Interviewer: The target is the Mor transcription activator domain-containing protein from Acinetobacter.

Target sequence: MSNYPLPQNVRAIADCIGKDKALALVGQLKRTPQTKADGRTRLRCWLYIPKVPNPKSPLVQIIGWADACKLTQVFNGETISIESCRQMATDFLHRSVREQFNEGIDIETLAVLFGMNPRSILKILIRE

Starting binder: MIKMSKKELLKLIAELMKKYGSPYDPKLISALSKMKIEILEVKVFYNPETKSAELNIVYKTKKGKRKILQIFIGKNGSVKMTIFSEN

In silico complex, binder last:
């Protein structure tokens, strides 16, 4: 993964659970419109980190129990506002696909593993 | 920390799919069997609150890189997987 800057709140999450999991988490958050004082609307992600570890939390279904517990310890009860970093999350997904292809996994198998259609896999592998 | 073969891992995944009501998916099992992995560690978290299982598989690639394959197997038949670098 190249060394490009993460937004401050994403970096704080990455310091706790690692960059790949931070990007996977942020990429799955709902984006909500936020109207700024100048009248423009921006998309933001909101992440609530519960004060006590909670097996029902959506965090567990994204990053797993162990790392959800780590975030709970660091950010207990916080709501974190995040500007979208969907391109970084997309780059993480595409890197994962390319890495498996380079290990010798064919396109049809990649499609099944990543839950994507084969055309999307091919586009990732051709595009640099 | 559990050491297991790839064949044992695939059997465990199939068993968990059955336990949580996921229909057996031979395409997914076949696809997983084609991954080039040397399993180093398997950890399982059984989540009774969401009626699901979470597998965290630390493995080594053919090129010697360490990775984590994370698999969620849930009640509604969905299986979700992601691959993370260990660093």
């Amino acid at each position: 993964m190249s060394n490009y800057p993460l937004p401050q709140n994403v970096r704080a999450i990455a310091d706790c659970i690692g960059k790949d999991k931070a990007l996977a988490l942020v990429g799955q958050l709902k984006r909500t419109p936020q109207t700024k004082a100048d009248g423009r609307t921006r998309l933001r992600c909101w992440l609530y980190i519960p004060k006590v570890p909670n097996p029902k939390s959506p965090l567990v279904q994204i990053i797993g129990w162990a790392d959800a517990c780590k975030l709970t310890q660091v950010f207990n009860g916080e709501t974190i506002s995040i500007e979208s970093c969907r391109q970084m999350a997309t780059d993480f997904l595409h890197r994962s696909v390319r890495e498996q292809f380079n290990e010798g996994i064919d396109i049809e198998t990649l499609a099944v593993l990543f839950g994507m259609n084969p055309r999307s896999i091919l586009k990732i592998l051709i595009r640099e | 920390m559990i050491k297991m073969s790839k064949k044992e891992l695939l059997k465990l995944i199939a068993e968990l799919m059955k336990k949580y009501g996921s229909p057996y998916d031979p395409k997914l099992i076949s696809a997983l069997s084609k991954m080039k992995i040397e399993i180093l560690e398997v950890k399982v978290f059984y989540n009774p609150e969401t009626k699901s299982a979470e597998l965290n598989i630390v493995y080594k690639t053919k090129k010697g890189k360490r990775k984590i394959l994370q698999i969620f197997i849930g009640k509604n038949g969905s299986v979700k997987m992601t691959i993370f670098s260990e660093n």

Designer: Every structure and binding outcome here comes from computation, not measurement.

Interviewer: The first mutant changes the binder's phenylalanine 45 to valine and phenylalanine 72 to leucine. Phe45 rests on target Trp65, and Phe72 on target Val60, Gln61 and Gly64. What would you expect?

Designer: Probably much weaker binding, so the starting design remains the reference. The prediction finds no reliable placement. Smaller side chains may leave that surface poorly covered, though either replacement could be responsible.

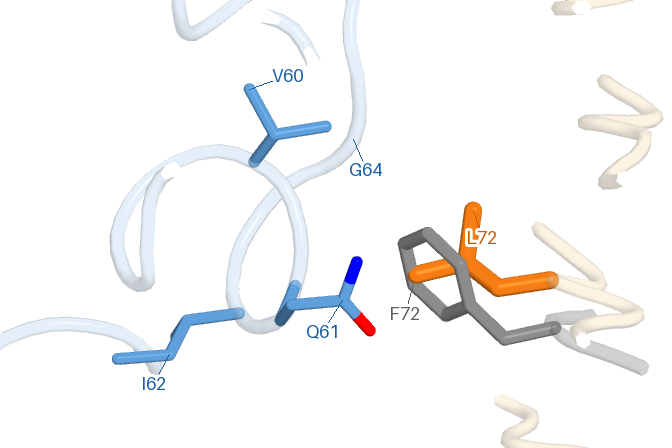
Phenylalanine 72 to leucine near target Val60, Gln61, Ile62 and Gly64, with the old side chain gray, the new orange and target residues blue. In every panel, a dashed line is a polar contact in that particular model; the text counts only contacts that most of the models share.

Interviewer: In the binder's second helix, Leu28 grazes target Val112 and Leu32 lies against target Leu113. Do leucine 28 to glycine and leucine 32 to valine improve it?

Designer: It appears not; predicted binding worsens sharply, with no dependable pose. Both remove hydrophobic bulk opposite a greasy patch, and glycine may also loosen the helix.

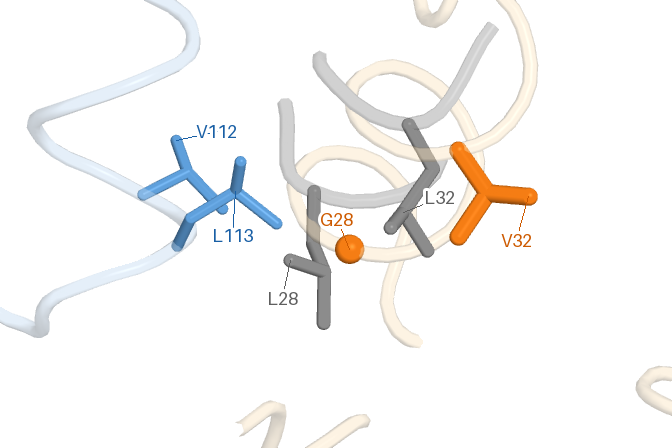
Leucine 28 to glycine and leucine 32 to valine, beside target Val112 and Leu113.

Interviewer: In the binder's loops, Lys36 brushes target Glu103, Gly104 and Ile105, and Thr50 brushes target Pro55, Lys56 and Gln61. Briefly, how do lysine 36 to phenylalanine and threonine 50 to serine change binding?

Designer: They erode it badly in the prediction. Phe36 finds no lasting partner, Ser50 only skims Gln61, and binder Glu49 leaves Pro55. These small losses hardly explain such a drop.

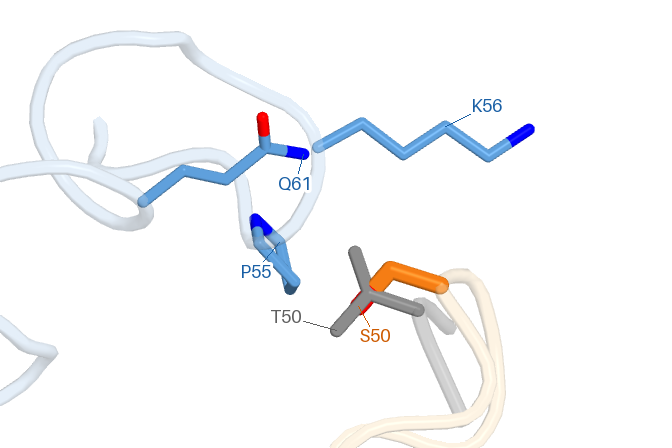
Threonine 50 to serine, with target Pro55, Lys56 and Gln61.

Interviewer: Binder Lys63 skims target Asn102 and Glu103, while Lys67 forms a salt bridge with target Glu99. True or false: with lysine 63 to arginine and lysine 67 to glutamate, binding falls below the reference.

Designer: True, it is predicted to bind far less well, and no convincing complex emerges. Arginine keeps its charge, so I suspect Glu67, which would repel Glu99.

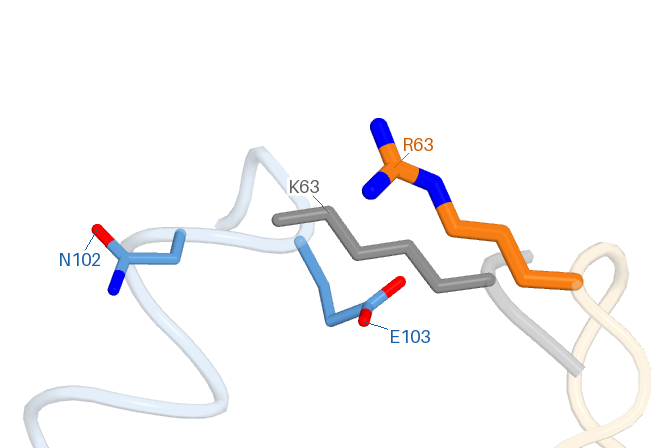
Lysine 63 to arginine, overlaid on the earlier design's pose, near target Asn102 and Glu103.

Interviewer: Binder Ala31 nestles against target Val112 and Leu113, and Lys34 against target Thr109. What should alanine 31 to proline and lysine 34 to isoleucine do?

Designer: Probably weaken binding greatly. The model cannot place this mutant with confidence. Proline lacks the backbone hydrogen a helix needs, so it may distort this contact helix.

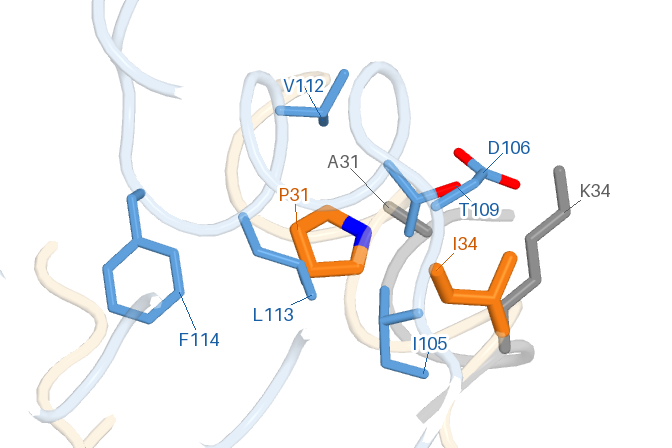
Alanine 31 to proline and lysine 34 to isoleucine, overlaid on the earlier design's pose, near target Thr109, Val112 and Leu113.

Interviewer: Binder Glu49 touches target Pro55 and pairs with target Lys56, and Phe72 covers target Val60, Gln61 and Gly64. Is the binder improved by glutamate 49 to lysine and phenylalanine 72 to isoleucine?

Designer: Apparently not; modelled binding is far worse. Both new residues barely reach those partners, and binder Lys80 loses its hydrogen bond to the Gln61 backbone. Charge repulsion and the missing ring could both contribute.

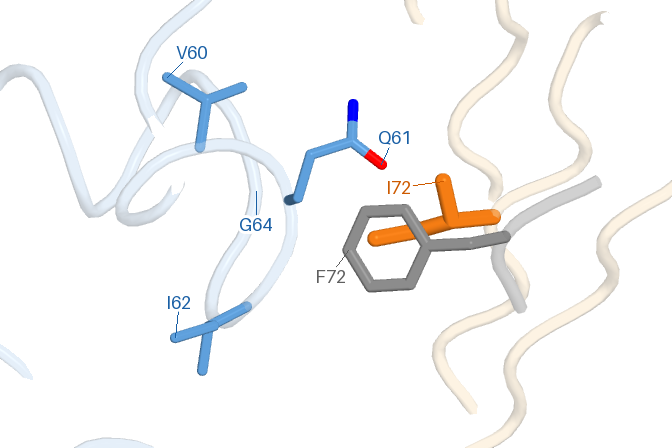
Phenylalanine 72 to isoleucine, with target Val60, Gln61, Ile62 and Gly64.

Interviewer: The backbone of binder Lys62 hydrogen-bonds to target Glu103, and Lys67 pairs with target Glu99. How do lysine 62 to phenylalanine and lysine 67 to methionine affect binding?

Designer: They are predicted to erode it severely, leaving no trustworthy pose. Both remove positive charge beside an acidic stretch. Methionine, like glutamate earlier, cannot form the salt bridge, which may be the common cause.

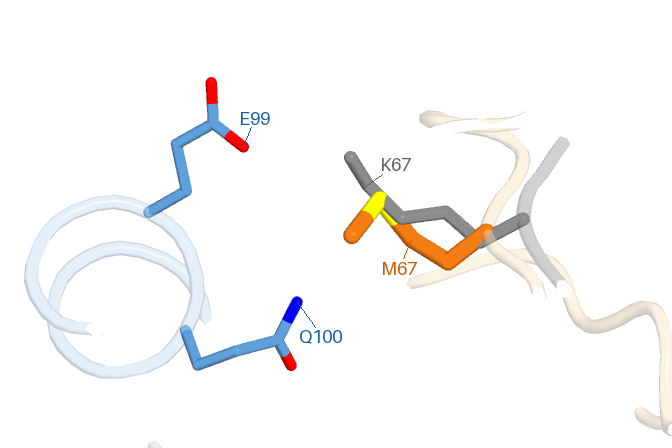
Lysine 67 to methionine, beside target Glu99 and Gln100.

Interviewer: Binder Glu54 touches target Gly64 and hydrogen-bonds to the target's Trp65 backbone. Phe84 sits against target Asp20, Lys21, Ala24 and Phe92. True or false: glutamate 54 to phenylalanine with phenylalanine 84 to asparagine binds less well.

Designer: True, and by a wide predicted margin. The placement becomes uncertain. Phenylalanine's side chain cannot hydrogen-bond as glutamate's does, and asparagine probably covers too little of the ring's site.

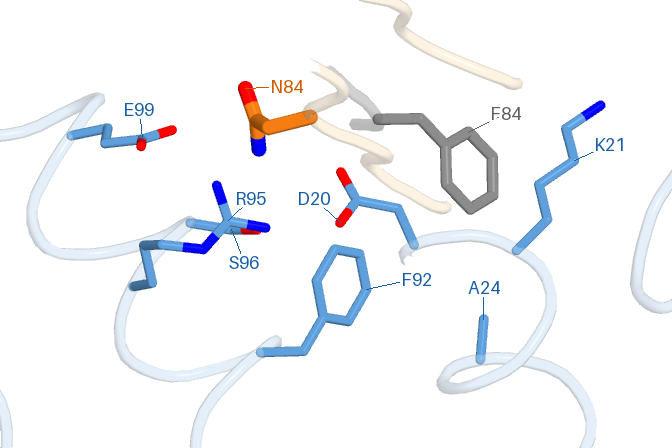
Phenylalanine 84 to asparagine, overlaid on the earlier design's pose, near target Asp20, Lys21, Ala24 and Phe92.

Interviewer: Binder Leu28 grazes target Val112, and Thr82, on the fourth strand, contacts target Phe92. What do you expect from leucine 28 to histidine and threonine 82 to phenylalanine?

Designer: Probably stronger binding, and this mutant becomes the reference. His28 and binder Lys27 now press on Val112, which may explain the gain. Yet Phe82 only brushes target Gln28, binder Phe72 leaves target Val60, and binder Lys80 loses its hydrogen bonds, so neither replacement earns sole credit.

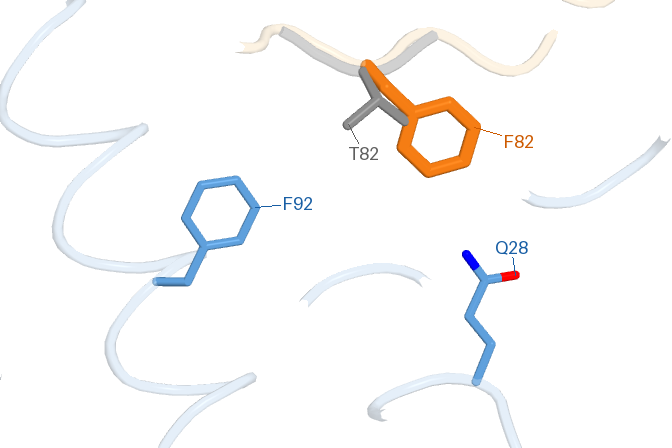
Threonine 82 to phenylalanine, with target Gln28 and Phe92.

Interviewer: Binder Thr61 touches and hydrogen-bonds to target Glu103, and Phe72 now lies on target Gln61 and Gly64. Do threonine 61 to asparagine and phenylalanine 72 to tyrosine help?

Designer: It seems not; predicted binding worsens. Asn61 preserves the Glu103 contacts, but Tyr72 keeps only Gln61. The added hydroxyl may fit poorly against Gly64, although contacts shift elsewhere too.

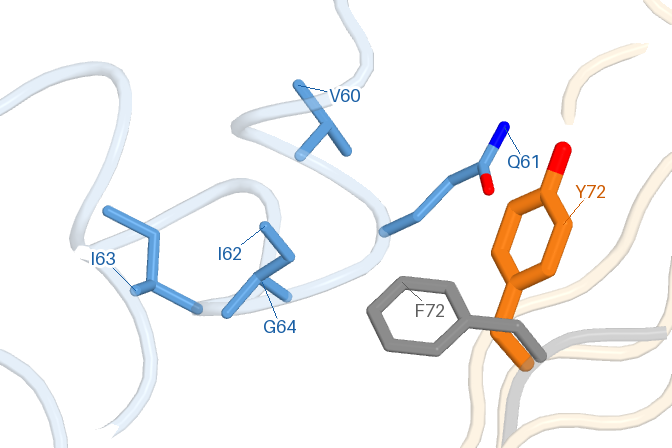
Phenylalanine 72 to tyrosine, beside target Val60 through Gly64.

Interviewer: Binder Gln70 hydrogen-bonds to the backbone of target Ile63, and Phe84 rests on target Asp20, Lys21 and Ala24. What is the effect of glutamine 70 to methionine and phenylalanine 84 to glutamate?

Designer: A steep loss of computed binding, with no settled pose. Methionine gives up the hydrogen-bonding amide, and glutamate probably suffers from lacking a ring and bringing negative charge near Asp20.

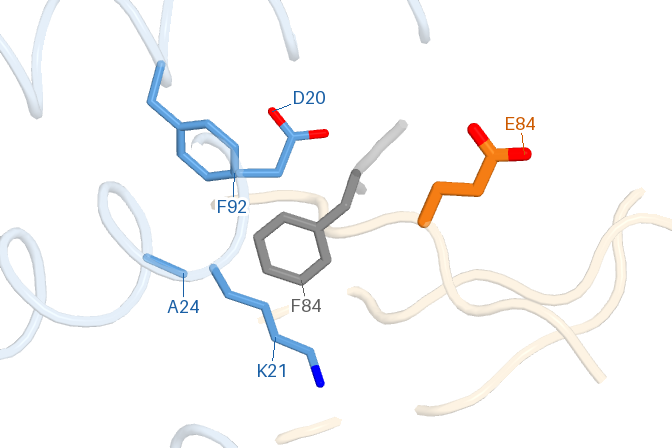
Phenylalanine 84 to glutamate, with target Asp20, Lys21, Ala24 and Phe92.

Interviewer: In this reference, binder Lys63 hydrogen-bonds to target Asn102 and Glu103, while Lys65 just reaches Glu103. True or false: lysine 63 to asparagine with lysine 65 to arginine falls short of the reference.

Designer: True, it is expected to bind less well. Asn63 only skims Glu103, Arg65 skims target Glu99, and binder Thr61 and Lys62 lose their hydrogen bonds to Glu103. The loop's grip seems to loosen.

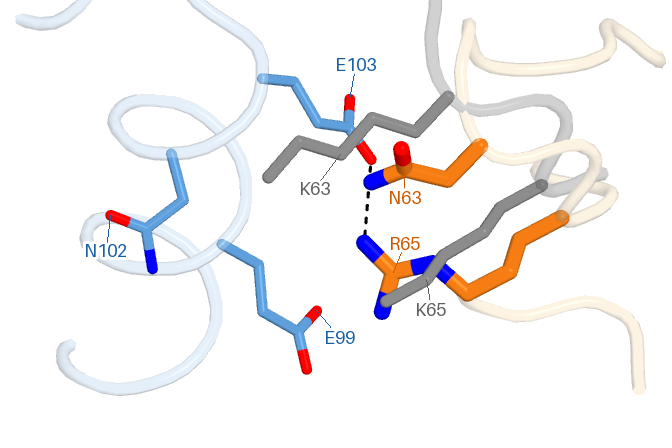
Lysine 63 to asparagine and lysine 65 to arginine, near target Glu99, Asn102 and Glu103.

Interviewer: Binder His28 leans on target Val112, and Ser85 hydrogen-bonds to target Asp20 through backbone and side chain. What would histidine 28 back to leucine and serine 85 to asparagine do?

Designer: Probably weaken binding. Leu28 still contacts Val112, but Asn85 barely reaches Asp20. Those lost bonds may matter, so this does not isolate the value of histidine.

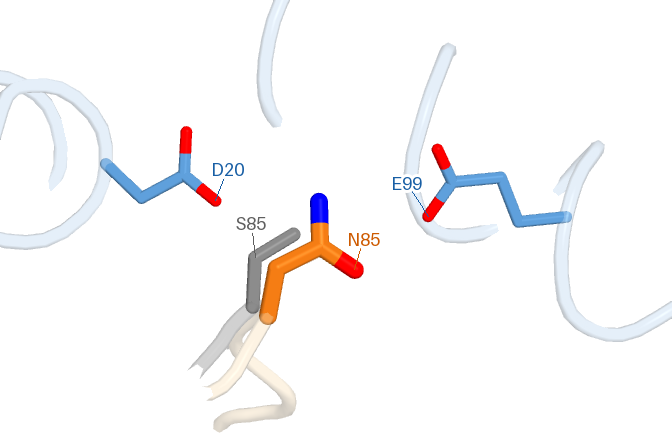
Serine 85 to asparagine, with target Asp20 and Glu99.

Interviewer: Binder Met81 lies on target Val112 and Leu113, and Phe84 on target Asp20, Lys21 and Ala24. Are methionine 81 to arginine and phenylalanine 84 to tyrosine an improvement?

Designer: Evidently not in the model; binding is much worse. Arg81 retains Leu113 and hydrogen-bonds to the Val112 backbone, while Tyr84 keeps its contacts and adds target Phe92. However, binder His28 leaves Val112. Burying polar groups, especially a charge, may cost more than the new contacts return.

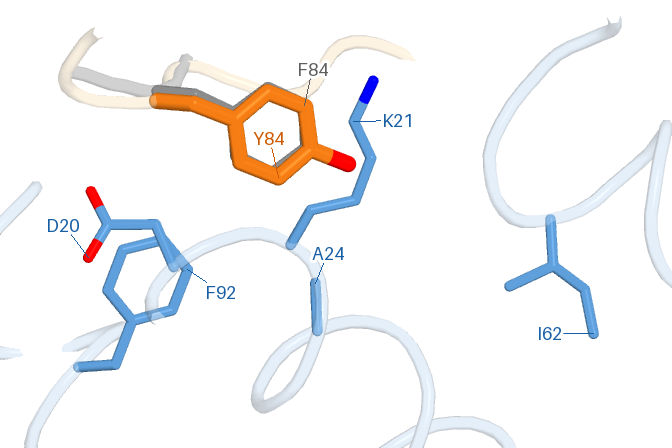
Phenylalanine 84 to tyrosine, among target Asp20, Lys21, Ala24, Ile62 and Phe92.

Interviewer: Binder Leu32 now touches target Leu113 only lightly, and Ser85 holds target Asp20. How do leucine 32 to serine and serine 85 to arginine change things?

Designer: They greatly erode predicted binding, and the pose becomes unreliable. Serine may undermine the helix's hydrophobic face, and arginine may be too bulky despite its suitable charge.

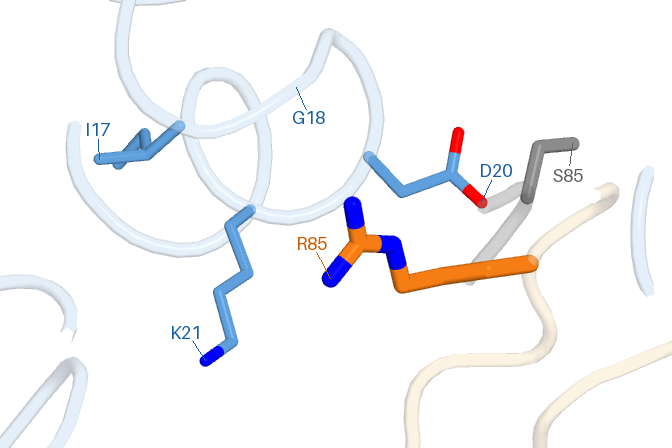
Serine 85 to arginine, near target Ile17, Gly18, Asp20 and Lys21.

Interviewer: Binder Asn47 and Gln70 hydrogen-bond to the target backbone, at Pro55 and Ile63 respectively. True or false: asparagine 47 to histidine with glutamine 70 to histidine binds less well.

Designer: False; it is predicted to bind about as well, and the reference stays. His47 settles against target Pro55 and Trp65, while His70 touches target Ile62 and bonds to the target's Gln61 backbone. The new contacts seem to offset the losses.

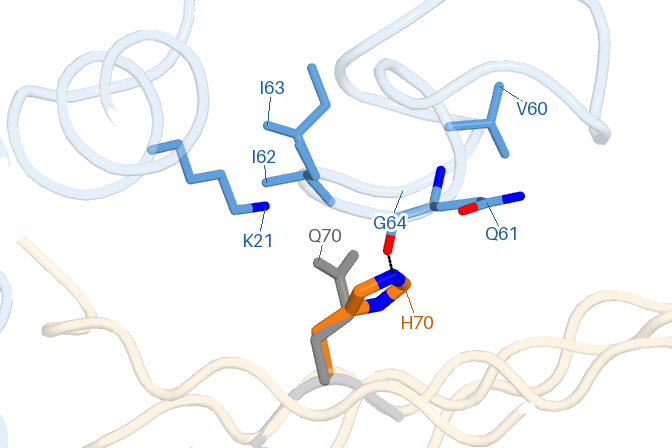
Glutamine 70 to histidine, with target Lys21 and Val60 through Gly64.

Interviewer: Binder Thr50 skims target Pro55, Lys56 and Gln61, and Met81 contacts target Val112 and Leu113. What do you expect of threonine 50 to tyrosine and methionine 81 to isoleucine?

Designer: Probably stronger binding, making this the new reference. Tyr50 lies against Lys56 and Gln61 and hydrogen-bonds to the Lys56 backbone, plausibly spanning a gap threonine could not. Ile81 keeps a hydrophobic contact with Leu113, and binder Lys34 gains a salt bridge to target Asp106. Either replacement may contribute.

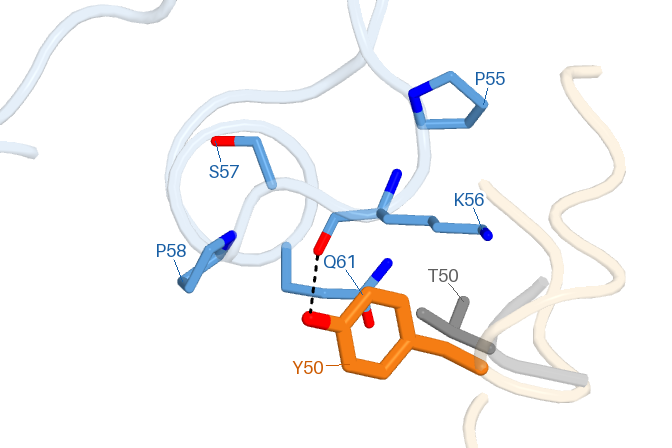
Threonine 50 to tyrosine, beside target Pro55, Lys56, Ser57, Pro58 and Gln61.

Interviewer: Binder Lys63 now just brushes target Glu103, and Gln70 still bonds to the target's Ile63 backbone. Is the binder improved by lysine 63 to serine and glutamine 70 to histidine?

Designer: It appears not; computed binding worsens. Ser63 bonds to Glu103 and His70 to the target's Gln61 backbone, but binder Lys34 loses its salt bridge and binder Asn47 its hydrogen bond. His70 was tolerated earlier, so Ser63 or the changed surroundings may be responsible.

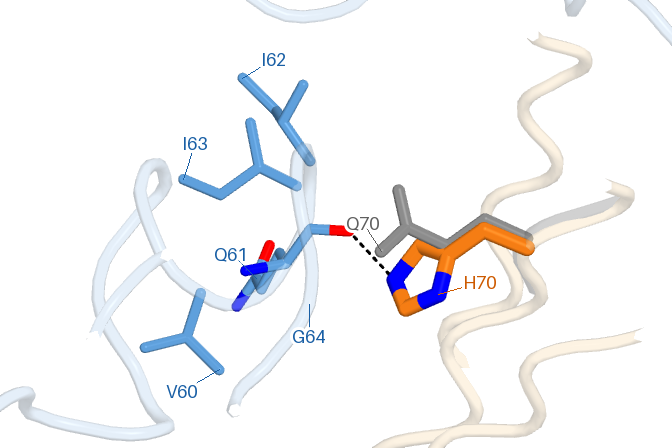
Glutamine 70 to histidine, beside target Val60 through Gly64.

Interviewer: Binder Gly21, in a loop, has no steady target partner, and Ser85 bonds to target Asp20. How do glycine 21 to alanine and serine 85 to asparagine alter binding?

Designer: They erode it heavily in the prediction. Ala21 also has no partner, and this time Asn85 keeps the Asp20 bonds, yet binder Asn47 and Tyr50 lose theirs to the target backbone. The local contacts do not explain this; alanine may strain a loop that needs glycine's flexibility.

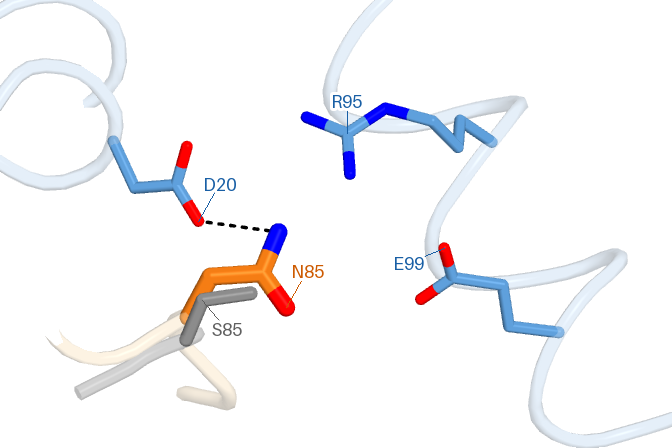
Serine 85 to asparagine, with target Asp20, Arg95 and Glu99.

Interviewer: Which design is best overall?

Designer: The one carrying leucine 28 to histidine, threonine 82 to phenylalanine, threonine 50 to tyrosine and methionine 81 to isoleucine. It is predicted to bind better than the start, with a confidently modelled interface.

Final binder: MIKMSKKELLKLIAELMKKYGSPYDPKHISALSKMKIEILEVKVFYNPEYKSAELNIVYKTKKGKRKILQIFIGKNGSVKIFIFSEN

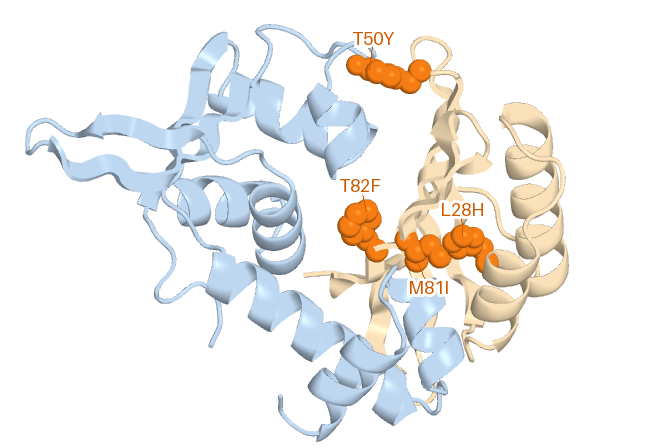
The whole final complex, target pale blue and binder pale orange, with side chains that differ from the start as orange spheres.

Interviewer: What does this target want from a binder?

Designer: Replacements came in pairs, so individual preferences are inferences. The predictions favor covering target Val112 and Leu113 with an intact helix, using binder Lys27, His28, Ala31 and Leu32, backed by nonpolar Met35 and Ile81. They favor aromatic rings on the binder: Phe45 on target Trp65, Tyr50 at target Lys56 and Gln61, Phe72 by target Gly64, Phe82 on target Gln28, and Phe84 by target Ala24 and Phe92.

They also favor matched charges, with binder Lys67 and Lys34 facing target Glu99 and Asp106, and binder Glu49 near target Lys56. Binder Asn47, Glu54 and Gln70 supply hydrogen bonds to the target backbone, and small, polar Ser85 holds target Asp20.

They disfavor proline or glycine in the contact helix, reversed charges and arginine against the greasy patch. Every mutant that replaces binder Phe72 or Phe84 is predicted to bind worse, even with tyrosine.